An asparagine in a surface loop lies at the center of this site on an AhpC/TSA family protein from Gammaproteobacteria. Mostly nonpolar residues flank it, and a nearby helix carries glutamates, an aspartate and an arginine. A 72-residue minibinder meets this surface with its first two helices and the adjoining loops. The structures and effects on binding described here are all computed, so they are plausible estimates rather than measurements.

Target sequence: MYTQKMHPATTFPEVKATLSTGETISLADKGDGCDWKMVVVYRGKHCPICTKYLNKLEDFTGRLRELNIDVVAVSGDSKEQLEAHLDDLSINFPIAYGLSQSDMEKLGLYISEPRSEKETDHNFAEPALFVLNSDNKIHIAEIANAPFVRPDLEQLVSGLEFIRNPENNYPIRGTFKG

Starting binder sequence: GSFTLRSALRYILRYFVGVMSPKRLAKHVEKVAARYEMTEEERRLKREAVEAYRRGDPDADEKLRRFAEASQ

Each variant is made from the reference, the best design so far, and compared with it. Substitutions are always in the binder.

The first variant changes arginine 24 to phenylalanine and valine 32 to glutamine, both in helix 2. Arg24 hydrogen-bonds to the target's Ser90 and Leu89 backbone, while Val32 rests against the central asparagine, Asn92. The pair is predicted to be very damaging, and the binder has no reliable placement. Phenylalanine cannot replace arginine's hydrogen bonds, but either substitution could be responsible.

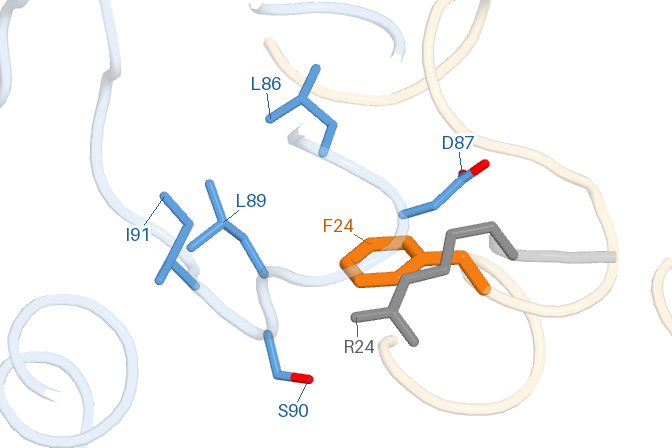
Arginine 24 to phenylalanine, with the old side chain gray, the new one orange, and target residues including Leu89 and Ser90 blue. Throughout, dashed lines are the polar contacts of just the one model drawn; a bond that most other predictions lack is treated as absent in the text.

Alanine 8 to glutamate is combined with valine 19 to histidine. In helix 1, the Ala8 backbone bonds to target Asn92; in the following loop, Val19 lies against target Ser20, Thr21 and Leu86. This variant is far inferior by the score. Its position on the target is uncertain, perhaps because larger, polar side chains fit poorly where the chains approach closely.

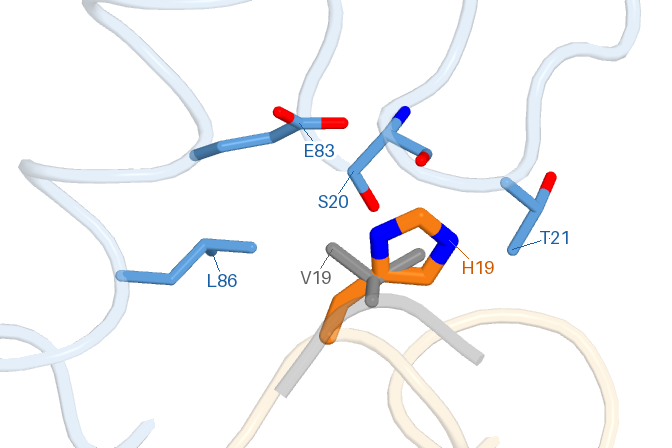
Valine 19 to histidine, near target Ser20, Thr21 and Leu86.

Tyrosine 11 to aspartate is tried alone. This helix 1 tyrosine hydrogen-bonds to target Asp32 and Arg65 and spreads over Asn92, Phe93 and Pro94. The modelled interaction gets stronger, and the variant becomes the reference. Asp11 only grazes target Asn92, and contacts elsewhere disappear, including the bond from binder Arg24 to target Ser90. A negative charge may suit the neighborhood of target Arg65, but the contacts in this structure do not explain the gain.

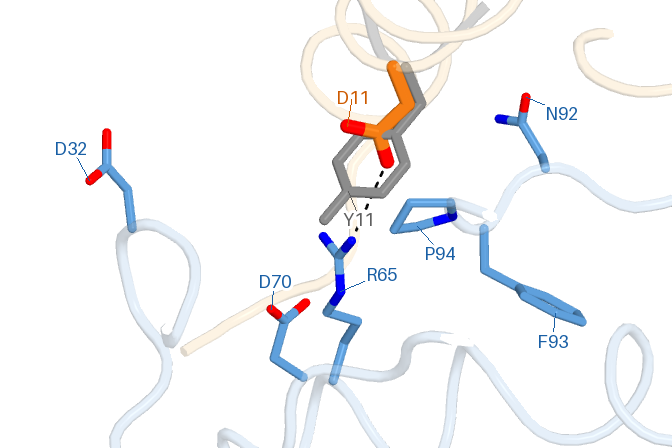
Tyrosine 11 to aspartate, near target Asp32, Arg65, Asn92 and Pro94.

Also in helix 1, isoleucine 12 to methionine accompanies phenylalanine 16 to glutamine. Ile12 just reaches target Asn92, whereas the Phe16 ring sits against both Ile91 and Asn92. The result is expected to be a much weaker binder, and no dependable arrangement of the complex emerges. Loss of the aromatic packing is a plausible cause, though methionine may contribute.

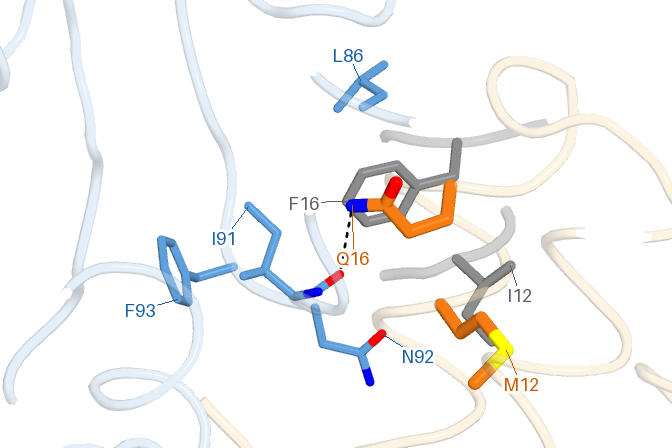
Phenylalanine 16 to glutamine and isoleucine 12 to methionine, beside target Ile91 and Asn92.

The next variant takes phenylalanine 16 to arginine and valine 32 to arginine. The old side chains approach target Asn92 from different helices, with Phe16 also covering target Ile91. These substitutions are predicted to be severely harmful, leaving the binding geometry unresolved. Long, charged side chains are probably costly to bury where nonpolar ones meet the target loop.

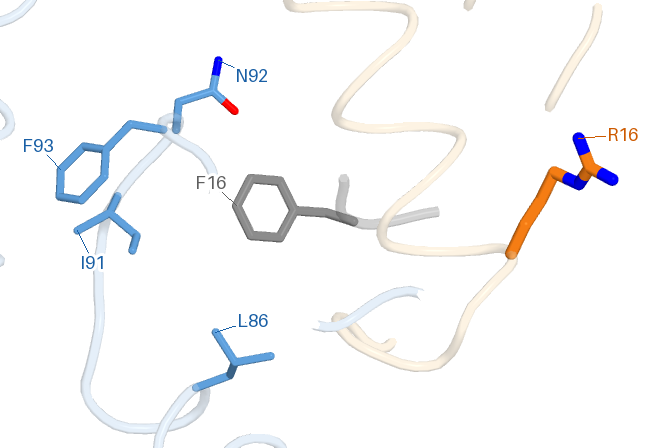
Phenylalanine 16 to arginine, laid onto the earlier design's pose beside target Ile91 and Asn92.

Phenylalanine 3 to tyrosine comes with histidine 28 to leucine. Phe3, in the N-terminal loop, leans on target Arg65, and His28 of helix 2 both touches and hydrogen-bonds to target Asn92. By the score, the combination is greatly inferior. There is no trustworthy complex from which to read new contacts, so the cause remains open and neither substitution can be blamed alone.

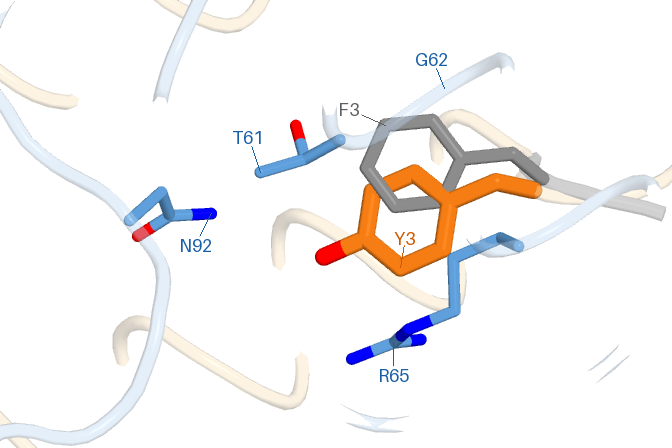
Phenylalanine 3 to tyrosine, superimposed on the earlier design's pose near target Gly62, Arg65 and Asn92.

Another variant changes alanine 8 to serine and arginine 24 to histidine. Ala8 has its backbone bond to target Asn92, and in this reference Arg24 only brushes target Leu86 and Asp87. The modelled interaction gets weaker. Ser8 keeps the backbone bond, while His24 meets target Asp87 and bonds to the backbone of Leu86 and Leu89. The added contacts offer no explanation for the decline.

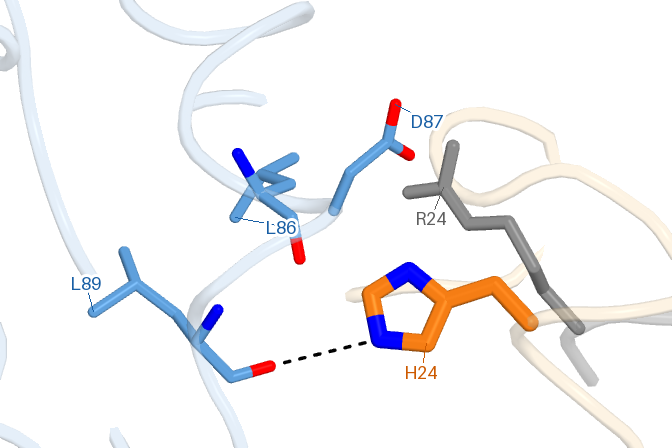
Arginine 24 to histidine, with target Leu86, Asp87 and Leu89.

In helix 2, histidine 28 to glutamate is paired with lysine 31 to glutamine. His28 touches and hydrogen-bonds to target Asn92, and Lys31 does the same with target Ser90. The prediction is that this pair is highly damaging, with no well-defined docking. Both substitutions make the helix more negative, which may be unwelcome near target Glu58.

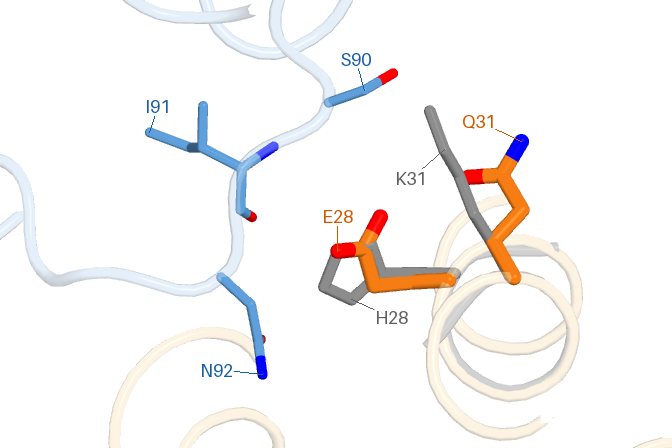
Histidine 28 to glutamate and lysine 31 to glutamine, laid onto the earlier design's pose by target Ser90, Ile91 and Asn92.

Histidine 28 to valine and valine 32 to phenylalanine alter successive turns of that helix, where both old residues contact target Asn92. A far weaker binder is expected, and its placement is unreliable. Phenylalanine may crowd the target loop, while the short, branched valine is a poor helix former and may leave a gap at position 28.

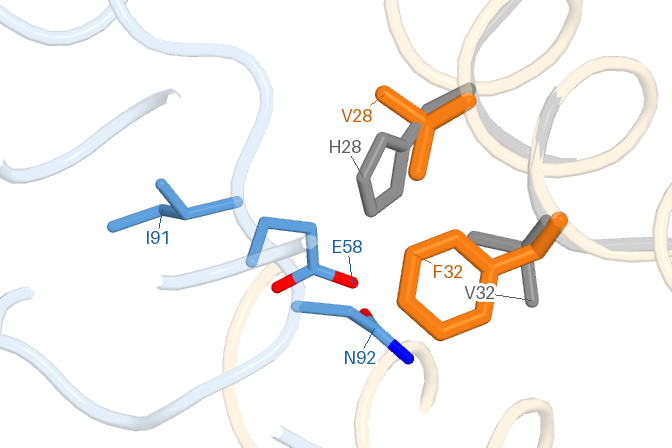
Histidine 28 to valine and valine 32 to phenylalanine, overlaid on the earlier design's pose near target Glu58, Ile91 and Asn92.

Phenylalanine 3 to tyrosine returns, now with phenylalanine 16 to tyrosine. The first ring lies on target Arg65, the second on target Ile91 and Asn92. Together they are predicted to be advantageous, and both enter the reference. Tyr3 contacts target Gly62 and Arg65 and hydrogen-bonds to Asn92. Tyr16 keeps the old ring's partners, reaches target Ile95 and bonds to the Phe93 backbone. The likely benefit is added hydrogen bonding with aromatic packing preserved, although each tyrosine's share is unknown.

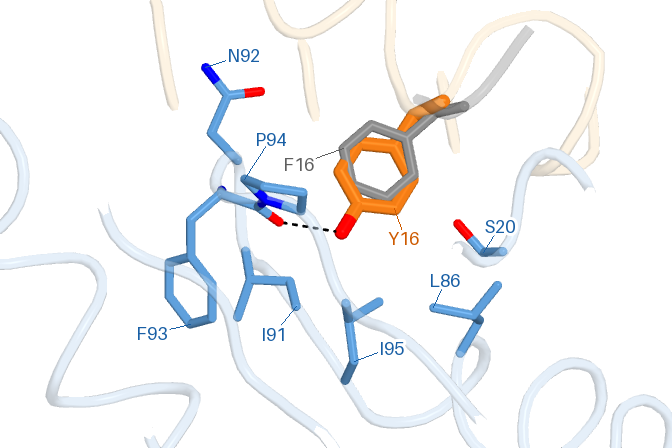
Phenylalanine 16 to tyrosine, among target Ile91, Asn92, Phe93 and Ile95.

Isoleucine 12 to threonine and tyrosine 15 to isoleucine follow in helix 1. Ile12 has only marginal contact with target Asn92, and Tyr15 covers target Leu19 and Pro94. The modelled interaction becomes much weaker. Thr12 hydrogen-bonds to target Asn92 and Ile15 meets target Phe93 and Pro94, but binder Tyr3 loses its bond to that asparagine and Tyr16 its packing against it. The substitutions may therefore disturb how the tyrosines sit.

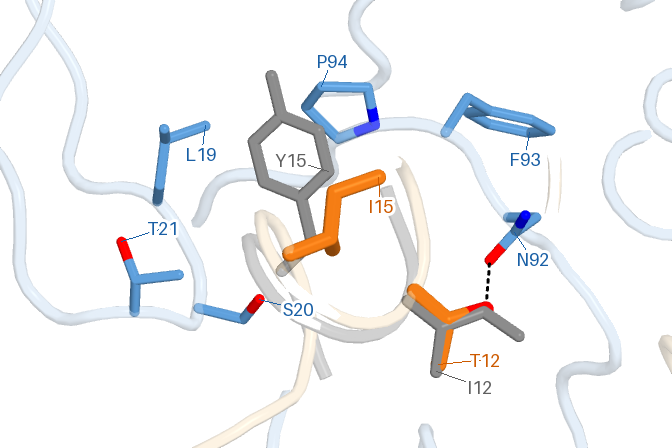
Tyrosine 15 to isoleucine and isoleucine 12 to threonine, near target Leu19, Asn92, Phe93 and Pro94.

Serine 2 to arginine is tested with histidine 28 to leucine. Ser2 skims target Glu66, while His28 lies along target Ser90, Ile91 and Asn92, bonding to Asn92 and the Ile91 backbone. The variant is superior by the score and takes over as the reference. Arg2 remains peripheral, and Leu28 fits against target Ser90 and Ile91 without hydrogen bonds. The binder's Gly1 backbone now bonds to target Glu66 and Asn68, and its Met20 reaches target Leu86. These contacts may outweigh the lost bonds. Since Leu28 also appears in an earlier, much inferior variant, its value seems to depend on the surrounding sequence.

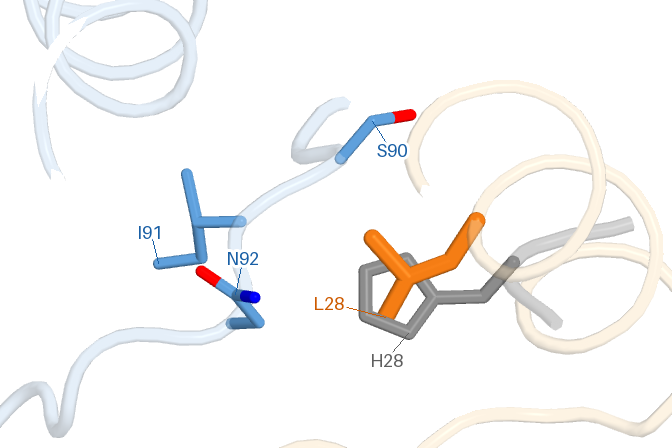
Histidine 28 to leucine, against target Ser90, Ile91 and Asn92.

Glycine 1 to serine is joined by tyrosine 15 to histidine. Gly1 makes the backbone bonds to target Glu66 and Asn68, and Tyr15 rests on target Pro94. The pair is predicted to be helpful, so both substitutions are carried forward. His15 keeps the proline contact, while Ser1 makes only glancing contact with glycine's former partners. Binder Tyr3 gains packing with target Glu66, and Val19 with target Thr21. A smaller ring at position 15 may let the binder settle better, though the serine could also matter.

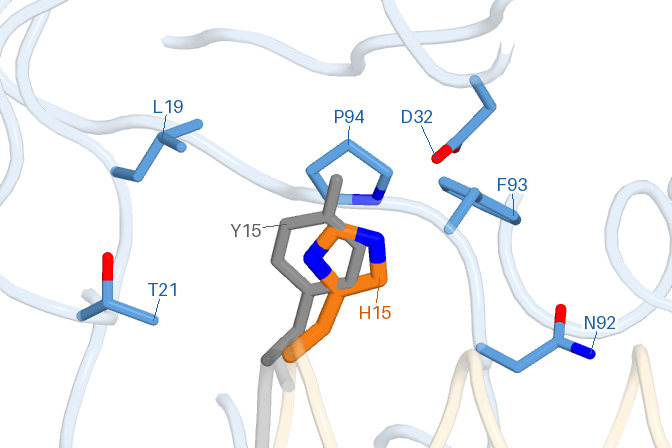
Tyrosine 15 to histidine, near target Leu19, Thr21 and Pro94.

A further variant takes arginine 14 to lysine and arginine 24 to tryptophan. Arg14 in helix 1 forms a salt bridge with target Asp32, close to the like charge of target Arg65. Arg24 now stretches along target Asp87 and Asp88, bonding to Ser90 and the backbone of Asp87 and Leu89. This is expected to be a weaker binder. Lys14 loses the salt bridge, and Trp24 touches target Leu89 and bonds to the Leu86 and Leu89 backbone. Poorer charge pairing with the target's aspartates is a reasonable explanation at either position.

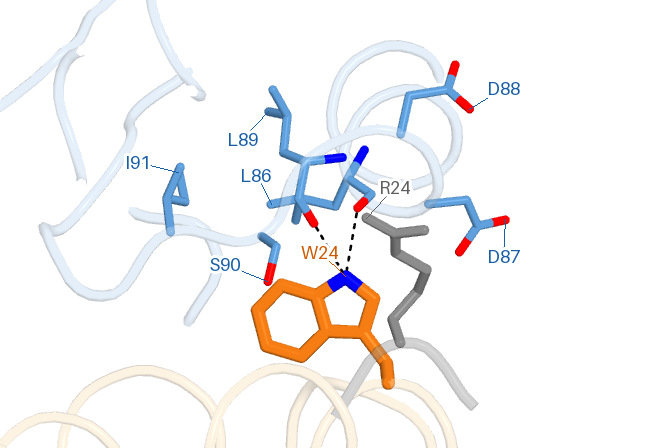
Arginine 24 to tryptophan, beside target Leu86, Asp87, Asp88, Leu89 and Ser90.

Valine 19 to arginine is a single substitution in the loop after helix 1, where Val19 nestles against target Ser20 and Thr21. It is predicted to be very harmful. Arg19 still touches target Thr21 and bonds to the Ser20 backbone, but binder Tyr3 loses its bond to target Asn92, and Lys31 its salt bridge with target Glu58. Despite some new contacts elsewhere, the long, charged side chain seems to shift the binder into a poorer fit.

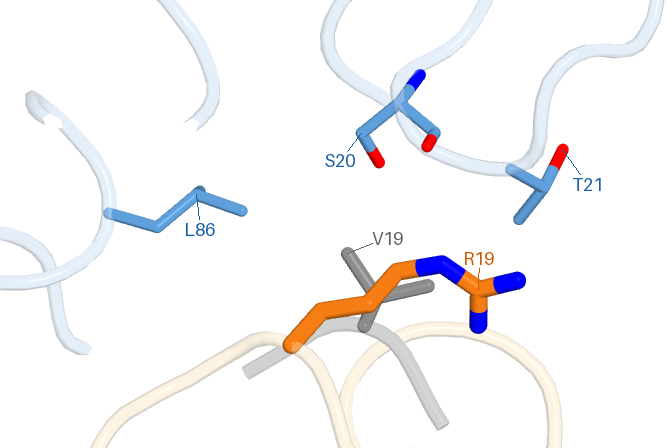
Valine 19 to arginine, with target Ser20, Thr21 and Leu86.

Arginine 2 to histidine goes with arginine 24 to proline. Arg2 hardly engages target Glu66, whereas Arg24 holds its network from target Asp87 to Ser90. The variant comes out inferior by the score. His2 gains hydrogen bonds to target Glu66 and Asn68, but Pro24 retains only packing with target Asp87. Salt bridges from binder Lys31 to target Glu58 and from Arg35 to target Asp59 also vanish. Proline donates no hydrogen bonds and may distort helix 2, which could account for the loss.

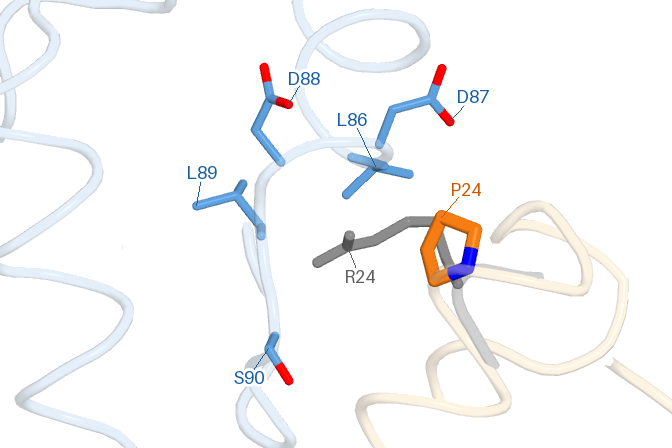
Arginine 24 to proline, near target Asp87, Asp88, Leu89 and Ser90.

Isoleucine 12 to phenylalanine is combined with histidine 15 to tyrosine. Ile12 sits at the edge of contact with target Asn92, and His15 lies on target Pro94. The modelled interaction gets far weaker. Phe12 presses against target Asn92 and Tyr15 covers target Leu19 and Pro94, while binder Tyr3, Arg24 and Leu28 lose packing with target Glu66, Asp88 and Ile91, respectively. Tyr15 is present in earlier references, so suspicion falls more on the bulk at position 12, without isolating it.

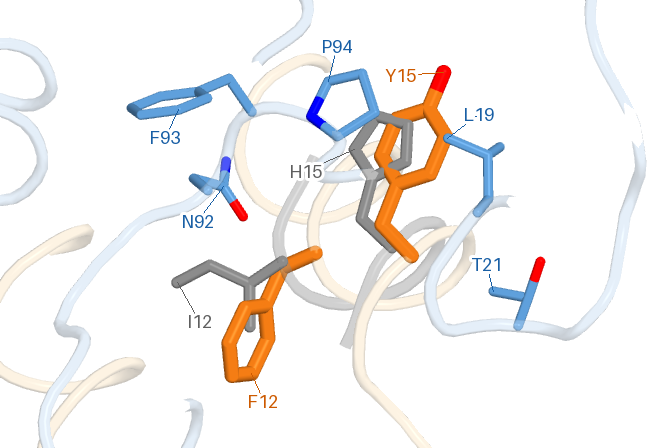
Histidine 15 to tyrosine and isoleucine 12 to phenylalanine, near target Leu19, Asn92 and Pro94.

The best design overall carries glycine 1 to serine, serine 2 to arginine, phenylalanine 3 to tyrosine, tyrosine 11 to aspartate, tyrosine 15 to histidine, phenylalanine 16 to tyrosine and histidine 28 to leucine. It is far superior to the start by the score, and its interface is predicted with confidence.

Final binder sequence: SRYTLRSALRDILRHYVGVMSPKRLAKLVEKVAARYEMTEEERRLKREAVEAYRRGDPDADEKLRRFAEASQ

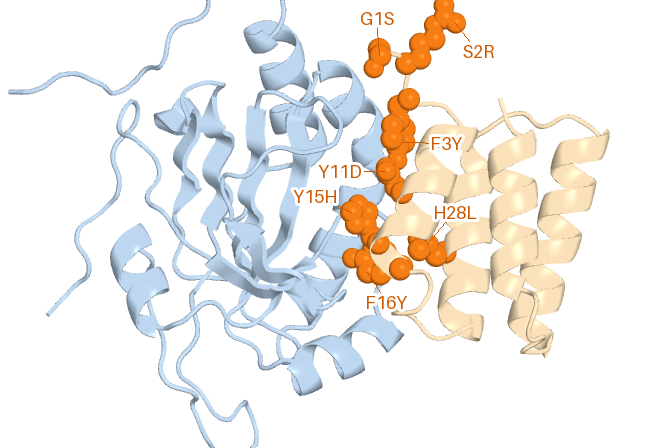
The whole final complex, with the target pale blue, the binder pale orange and side chains that differ from the start as orange spheres.

The predictions favor a binder that surrounds the target's Asn92 loop without crowding it. Tyrosines at binder positions 3 and 16 combine ring packing with hydrogen bonds, histidine at 15 covers target Pro94, and leucine at 28 suits target Ser90 and Ile91 when both tyrosines are present. A compact valine at 19 fits against target Ser20 and Thr21.

Around this core, the predictions favor complementary charges. In the final complex, binder Asp11 pairs with target Arg65, and binder Arg14 with target Asp32. Helix 2 presents Arg24 to the target stretch from Asp87 to Ser90, Lys31 to target Glu58, and Arg35 to target Glu58 and Asp59.

The clearest thing to avoid, as predicted, is arginine at position 19. Variants that remove the ring at 16, replace Ile12 or Arg24, enlarge Val32 or make helix 2 more negative are also disfavored, although that evidence comes from paired substitutions. Additional hydrogen bonds alone are a poor guide here, since several variants gain them and are still expected to bind more weakly.